Client: The target is tail completion protein gp17 from Pigmentiphaga litoralis: MTIEKDILTTLTAGLGAFVGDRVFVDGAPAGTQTPYVVFTQVGGATFGFLESKAPDKKNGRFQVNAWADTRLAVAPIGRLIEDVLVESPALRATVLTGVSSANNDGVDLHGTQQDFSIWFAS

The starting design is an antibody Fv: VH: EVQLVQSGAEVKKPGESLKISCKGSGYDFTDYVMHWVRQAPGQRLEWMGSIVTFDGKPAYNQKFKDRFVFSLDTSVSTAYLQISSLKAEDTAVYYCARQRSMGLLYWGQGTTVTVSS VL: DIQMTQSPSSVSASVGDRVTITCSASQGISYLLNWYQQKPGKAPKLLIYHASSLQSGVPSRFSGSGSGTDFTLTISSLQPEDFATYYCQYSYYDSYTFGGGTKLEIK

Folding the sequences together gives this model.
């Protein structure tokens, strides 16, 4: 909950001109107006056992998607997600994948996808 | 090198209109949000609003929803601020600024507007 | 609306002094605070973003701290080129509120 709130706050603050407050955990409500952003924890990284093993810290892999009506509309949002997350001292995010295209077959939306490593308290 | 170059100073009378330009160079103009910031003489910086440069959708500070219009010409990488029905209290320096993450990193040099009879 | 209050409104200091400027938000804003320097007749310059992150090219004598409602900009050893007005700014999707500014004068 704390990490999801921190990610939500950071993305909303940085992307608000594009998406307003339409940043969602796990999924957007039905009928959500484009553009919008969704993020989901999709895994966690293996912890190191050197001097840095903190008993209450975890690493999570977070997948972040932006969705819009056209490829050209979504592309700047996808680029900004990376800047916003990497530059936040609160999240200490690291890029795990390049920005890739995502499409939703059966729905005429265009998306970006990118995965990040984020450390958080457990 | 990212640069924002604004149009020159304006001296106007109440009731007139003006349009300030802000030309961006050194980056992909439609990839970044443009902001407008006002500073009246001796006063604090005041956020007027922003415009999404890809689709031209503006967001205005509520104080500036009347008489102030943001627009773009993406073919020449230029944002515009139009002020209609000028009033003496519109006397200020007007800046464009490009957002990076949550900060306003790149600023135009400012356009001084003087409105007097 | 969130209000940003800076203190002091002005300060005089000598070269080499440590200077601290504060900014208070009317409600919690997490780390969503930037600091700017503005010299007369010039555009503002971003110094600190996200409360504590130093913008590239800004001297290391500048630092920011705080979260929630209370934030501090510190200049550890004042230089002649640091006289300016300093502004804090809350930045959140449709709200970009500047503080009233702190004028730093060098004796």
């Amino acid at each position: 909950m704390t990490i999801e709130k921190d990610i939500l706050t950071t993305l909303t603050a940085g992307l608000g001109a594009f998406v307003g407050d339409r940043v969602f955990v796990d999924g957007a409500p039905a009928g959500t107006q484009t553009p919008y952003v969704v993020f989901t924890q999709v895994g966690g990284a293996t912890f190191g056992f050197l001097e840095s093993k903190a008993p209450d810290k975890k690493n999570g892999r977070f997948q972040v998607n932006a969705w819009a009506d056209t490829r050209l509309a979504v592309a700047p949002i996808g680029r900004l997600i990376e800047d916003v997350l990497v530059e936040s001292p609160a999240l200490r995010a690291t890029v795990l994948t390049g920005v890739s295209s995502a499409n939703n077959d059966g729905v005429d939306l265009h998306g970006t996808q990118q995965d990040f490593s984020i450390w958080f308290a457990s | 090198e990212v640069q924002l170059v604004q149009s020159g100073a304006e001296v106007k009378k109440p009731g007139e209109s003006l349009k300030i330009s802000c030309k961006g160079s050194g980056y992909d103009f439609t990839d970044y949000v443009m902001h407008w910031v006002r500073q009246a003489p001796g006063q604090r910086l005041e956020w007027m609003g922003s415009i999404v440069t890809f689709d031209g959708k503006p967001a205005y500070n509520q104080k500036f929803k009347d008489r102030f219009v943001f627009s773009l010409d993406t073919s020449v990488s230029t944002a515009y601020l139009q002020i209609s029905s000028l009033k003496a209290e519109d006397t200020a320096v007007y800046y464009c600024a490009r957002q990076r993450s949550m900060g306003l990193l790149y600023w135009g040099q400012g356009t001084t507007v003087t409105v007097s009879s | 609306d969130i209000q940003m209050t800076q203190s002091p409104s002005s300060v005089s200091a000598s070269v080499g002094d440590r200077v601290t400027i504060t900014c208070s938000a009317s409600q919690g804003i997490s780390y969503l605070l930037n600091w700017y320097q503005q010299k007369p007749g010039k555009a503002p310059k971003l110094l600190i973003y996200h409360a504590s992150s130093l913008q590239s090219g800004v001297p290391s004598r500048f630092s920011g701290s705080g979260s929630g409602t209370d934030f501090t900009l510190t200049i550890s050893s004042l230089q002649p080129e640091d006289f300016a007005t300093y502004y804090c700014q809350y930045s959140y999707y449709d709200s970009y509120t500047f503080g009233g500014g702190t004028k730093l004068e060098i004796k």

How does it sit?

Consultant: Mostly across two helices and their adjoining loops. All structures and effects here are computed, with variants compared by their predicted interfaces, and nothing is measured. Numbering runs sequentially along each chain, with HC for heavy and LC for light; residues without a chain label are the target's.

LC L32, LC Y92, LC Y93 and HC M102 gather around T12, A13 and G16. HC V33 and HC V52 cover F18, while HC F54 rests on L72 and A73. HC D31 forms a salt bridge with R79, as does HC R100 with E87.

Client: What does HC D31L + LC Y93S do?

Consultant: It is predicted to bind worse than the start. In CDR-H1, leucine cannot supply the charge that pairs with R79. In CDR-L3, serine lacks the ring that lies over T12, G16, G20 and D21. Either loss could matter, but the variant has no reliable placement to inspect.

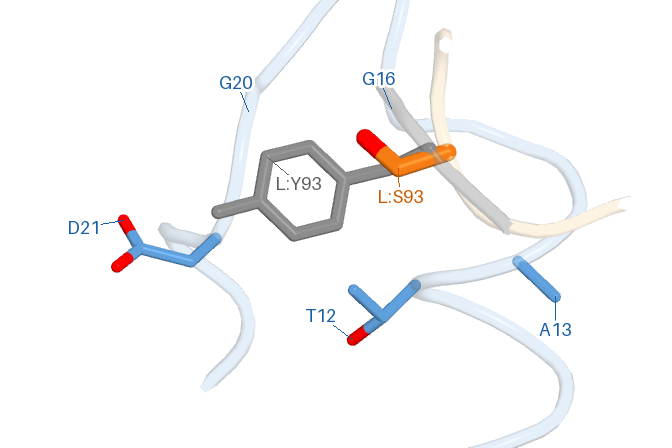
LC Y93S beside T12, A13, G16, G20 and D21, with the old side chain gray, the new one orange and target residues blue. The close-ups each come from a single predicted structure, whose polar contacts are dashed; only those that persist from model to model count as bonds in the text.

Client: And LC L32Y + LC Y93S + LC D94L?

Consultant: Predicted binding is greatly improved, and this becomes the working design. In CDR-L1, LC L32 only touches A13; tyrosine keeps that contact, packs against T9, and hydrogen-bonds to T9 and the backbone of T9 and T10. LC S93 gives up the ring's reach but stays against T12 and makes a backbone-to-backbone hydrogen bond with A13. LC D94 has no lasting contact, whereas leucine covers G16 and A17, and LC Y92 now reaches T9.

Small target side chains leave this helix accessible, which plausibly suits close packing and backbone bonds. The credit belongs to the three substitutions as a set.

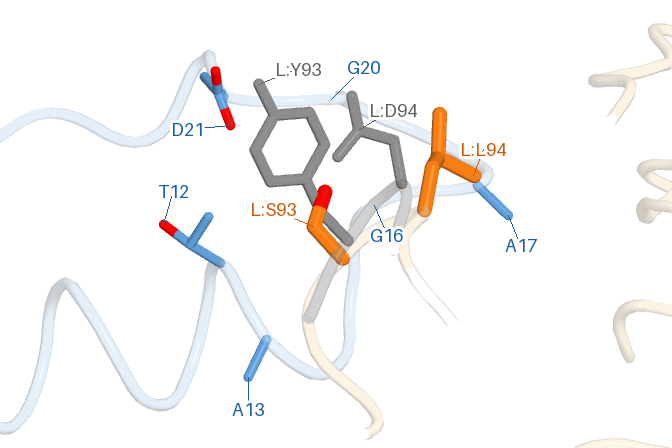
LC Y93S + LC D94L with target T12, A13, G16, A17, G20 and D21.

Client: How about HC S50R + HC S101N + LC Y92E?

Consultant: That is predicted to bind much worse, and the model cannot place it with confidence. HC S50 in CDR-H2 just grazes A17, so arginine may not fit. HC S101 in CDR-H3 touches D83 and hydrogen-bonds to E87, a geometry asparagine may not reproduce. Glutamate puts a charge where LC Y92 covers T9, T12 and A13. Any of these could be responsible.

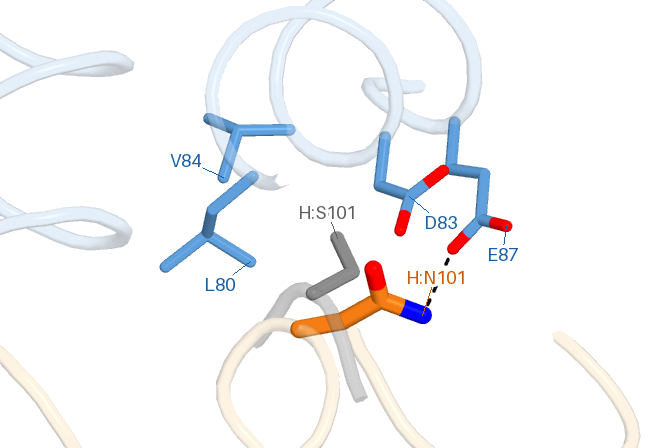
HC S101N with target L80, D83, V84 and E87.

Client: What happens with HC Q99Y + LC S93G?

Consultant: Predicted binding is sharply reduced, again without a dependable pose. HC Q99 in CDR-H3 hydrogen-bonds to the backbone of G14, and a bulky ring may not manage that approach. Glycine could in principle keep the backbone bond from LC S93 to A13, but it removes the side chain beside T12 and may loosen the loop.

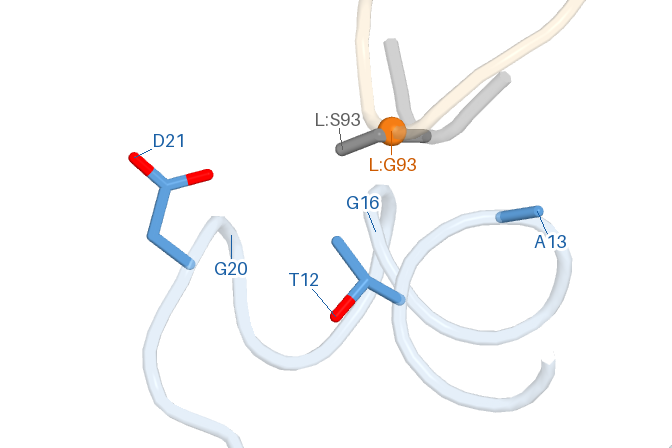
LC S93G with target T12, A13, G16, G20 and D21.

Client: What about LC Y49F + LC Y92A?

Consultant: The pair is predicted to bind worse. At framework position LC 49, phenylalanine packs against E87, which tyrosine only brushes. But LC A92 keeps only A13, losing T9 and T12. Nearby contacts rearrange, with HC Q99 losing its bond to G14 and LC S93 leaving T12. The missing ring at LC 92 is a plausible cause, though it is not isolated here.

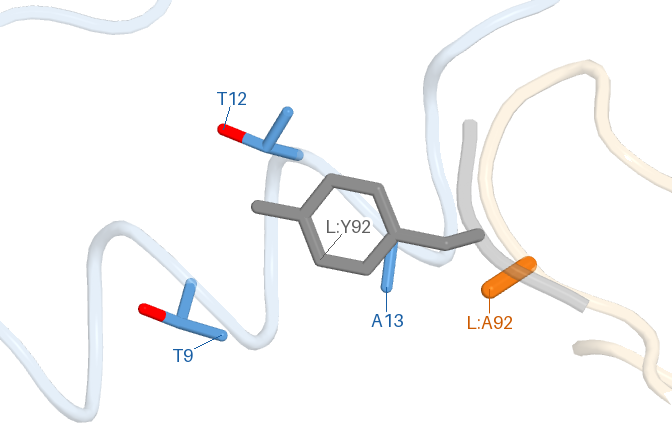
LC Y92A with target T9, T12 and A13.

Client: Suppose we revert two positions, LC Y32L + LC S93Y?

Consultant: Predicted binding is greatly reduced. Leucine still touches T9 and A13 but cannot make tyrosine's hydrogen bonds. LC Y93 loses the backbone bond to A13 and lies over G16, A17 and G20, while LC L94 loses G16 and A17 and LC Y92 leaves T9. The ring seems to take the surface that LC L94 uses, so that leucine apparently needs one or both of the accompanying substitutions.

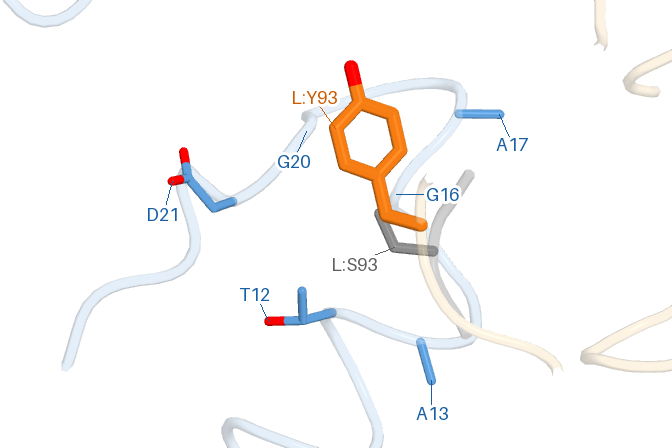
LC S93Y with target T12, A13, G16, A17, G20 and D21.

Client: How does HC R100K + LC Y31H + LC S93D fare?

Consultant: It is predicted to bind far worse, with no trustworthy placement. Lysine keeps the charge of HC R100 in CDR-H3 but lacks the forked group that pairs with E87. Histidine is shorter than LC Y31, which reaches from CDR-L1 to bond with T10 and touch A90. Aspartate puts a charge close to the helix at T12 and A13. Their individual costs cannot be separated.

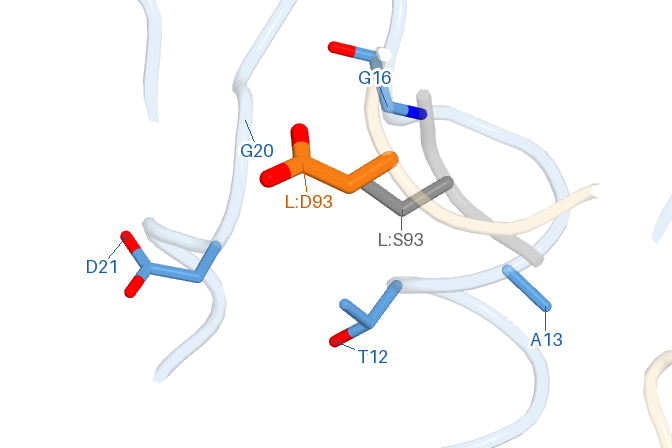
LC S93D with target T12, A13, G16, G20 and D21.

Client: And HC V33L + HC F54Y?

Consultant: Predicted binding is reduced. In CDR-H1, leucine touches A17 and F18 just as valine does. In CDR-H2, tyrosine sits on L72 and A73 just as phenylalanine does. Both get larger without finding new partners, and the contacts do not explain the decline.

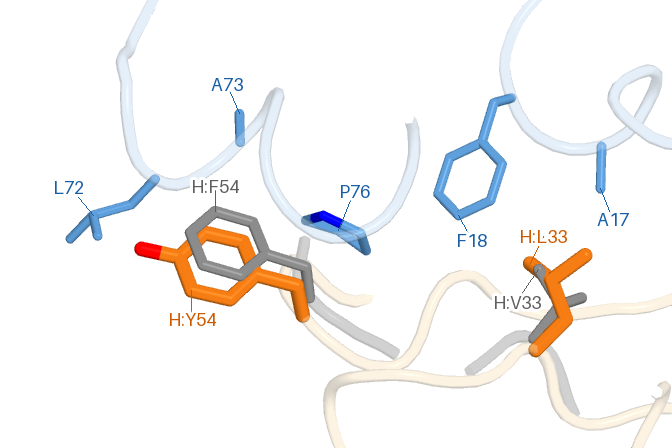
HC V33L + HC F54Y with target A17, F18, L72, A73 and P76.

Client: What does HC S101F do alone?

Consultant: It is predicted to bind worse. The ring spreads over V84, E87, S88 and P89, but serine's hydrogen bond to E87 and its contact with D83 disappear. LC Y31 also loses A90, and LC H50 loses S88. Beside these acidic residues, a small hydrogen-bond donor seems more useful than extra hydrophobic surface.

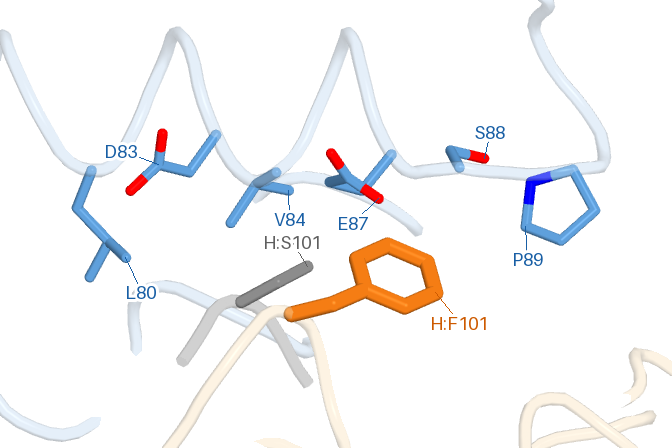
HC S101F with target L80, D83, V84, E87, S88 and P89.

Client: And HC S101G + HC M102Y?

Consultant: Here too, predicted binding is reduced. In CDR-H3, tyrosine keeps methionine's contact with A13, adds V84 and E87, and hydrogen-bonds to the backbone of T10 and V84. Glycine, however, only skims L80, D83, V84 and E87, and serine's bond to E87 is gone. That fits a need for the serine hydroxyl, although the tyrosine may carry its own cost.

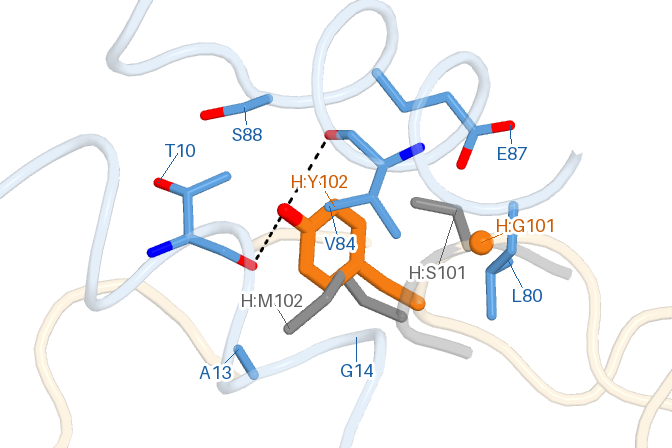
HC S101G + HC M102Y with target T10, A13, G14, L80, V84, E87 and S88.

Client: What about LC Y92D by itself?

Consultant: It is predicted to bind much worse, and no convincing pose emerges. Aspartate is short and costly to strip of water, and T9, T12 and A13 offer no opposite charge. Together with the variants carrying alanine and glutamate here, this suggests the patch needs a broad, uncharged side chain.

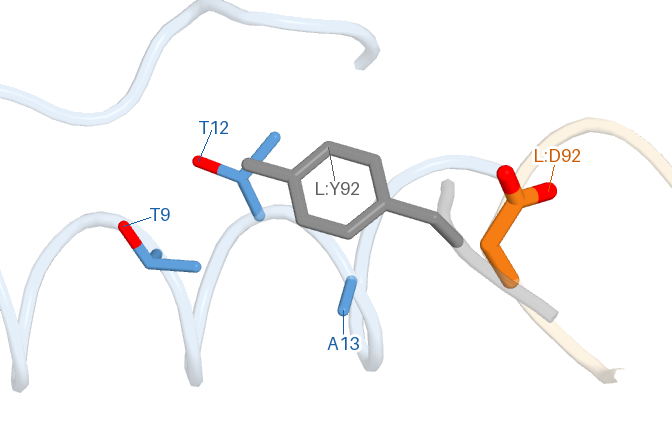
LC Y92D with target T9, T12 and A13.

Client: How does HC F54Y + LC Y49W compare?

Consultant: Predicted binding is improved, and both substitutions enter the working design. HC Y54 keeps phenylalanine's contacts with L72 and A73. Where LC Y49 only brushes E87, tryptophan packs against E87 and P89, although LC Y31 loses A90 and LC H50 loses S88. The wider ring is a plausible source of the gain, since HC F54Y also appears in a variant predicted to bind worse, but neither is tested alone.

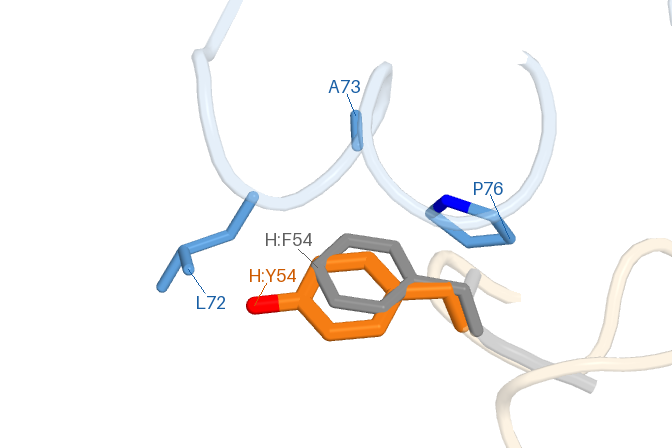
HC F54Y with target L72, A73 and P76.

Client: What happens with HC G103Y?

Consultant: It is predicted to bind better and is carried forward. This CDR-H3 glycine has no consistent contact, whereas tyrosine both packs against E87 and hydrogen-bonds to it. HC R100 adds a salt bridge with D83, HC M102 reaches G14, and LC Y31 bonds to S88. In exchange, HC S101 leaves V84, LC W49 leaves P89, and LC Y32 loses a hydrogen bond to T9. The gain belongs to this substitution, probably through both its own contacts and its neighbors' adjustment.

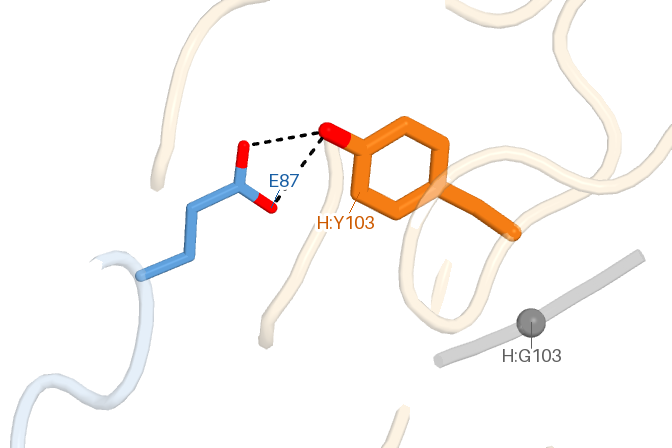
HC G103Y with target E87.

Client: And HC Y54R + HC R100D + LC Y31W?

Consultant: Predicted binding is heavily reduced, and the placement is uncertain. Aspartate at HC 100 would face the like charges of D83 and E87, arginine's salt-bridge partners. Arginine at HC 54 brings charge to the nonpolar L72 and A73. Tryptophan lacks the hydroxyl of LC Y31, which bonds to S88 beside P89 and A90. The charge reversal is an obvious suspect, but all three may contribute.

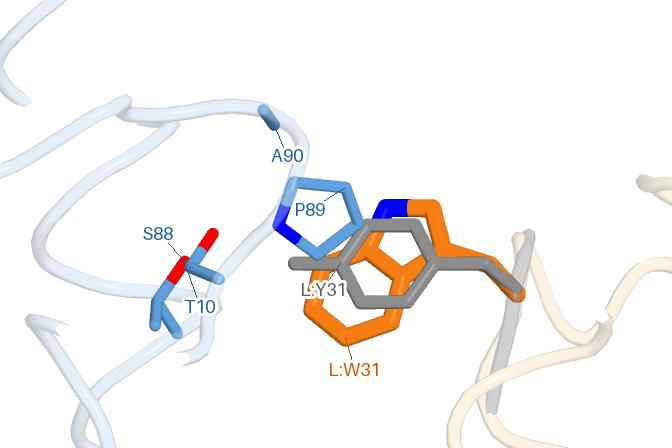
LC Y31W, with the variant laid onto the earlier design's pose, beside target T10, S88, P89 and A90.

Client: What about HC V52M + LC Y32W?

Consultant: That is predicted to bind worse. In CDR-H2, methionine covers the same A17 and F18 as valine. Tryptophan keeps tyrosine's packing on T9 and A13 and adds T10. HC Q99 regains its bond to G14, and LC W49 and LC S93 regain some packing. However, HC M102 leaves G14, HC Y103 stops packing against E87, and LC Y31 loses its bond to S88. The added bulk may shift the fit, though these mixed changes give no clear cause.

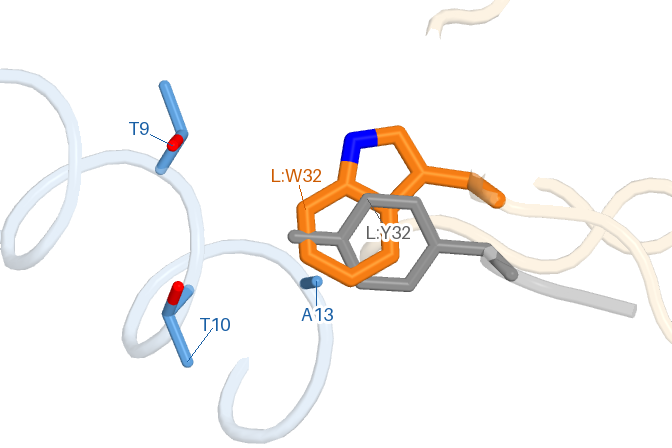
LC Y32W with target T9, T10 and A13.

Client: So which design is best overall?

Consultant: The one carrying HC F54Y + HC G103Y + LC L32Y + LC Y49W + LC Y93S + LC D94L. It is predicted to bind much better than the start, with a confidently modelled interface. Its sequence is: VH: EVQLVQSGAEVKKPGESLKISCKGSGYDFTDYVMHWVRQAPGQRLEWMGSIVTYDGKPAYNQKFKDRFVFSLDTSVSTAYLQISSLKAEDTAVYYCARQRSMYLLYWGQGTTVTVSS VL: DIQMTQSPSSVSASVGDRVTITCSASQGISYYLNWYQQKPGKAPKLLIWHASSLQSGVPSRFSGSGSGTDFTLTISSLQPEDFATYYCQYSYSLSYTFGGGTKLEIK

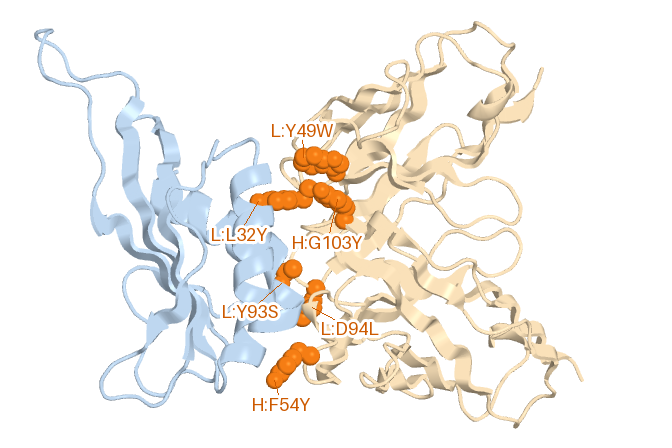
The whole final complex, with the target pale blue, the binder pale orange and side chains that differ from the start as orange spheres.

Client: What does this target want from a binder?

Consultant: Along the helix from T9 to A17, the predictions favor close, uncharged coverage: tyrosines at LC 32 and LC 92, with a small serine at LC 93 bonding through its backbone and leaving room for LC L94.

Around D83 and E87, they favor positive charge and hydroxyl donors, supplied by HC R100, HC S101 and HC Y103. LC W49, LC H50 and LC Y31 cover the stretch from E87 to A90. The favored design also keeps compact valines at HC 33 and HC 52 against A17 and F18, an aromatic at HC 54 on L72 and A73, and HC D31 opposite R79.

The predictions argue against an acid at LC 92 and a phenylalanine at HC 101. Less directly, they discourage an acid at HC 100, a ring at LC 93, and extra bulk where a small side chain already reaches the same partners.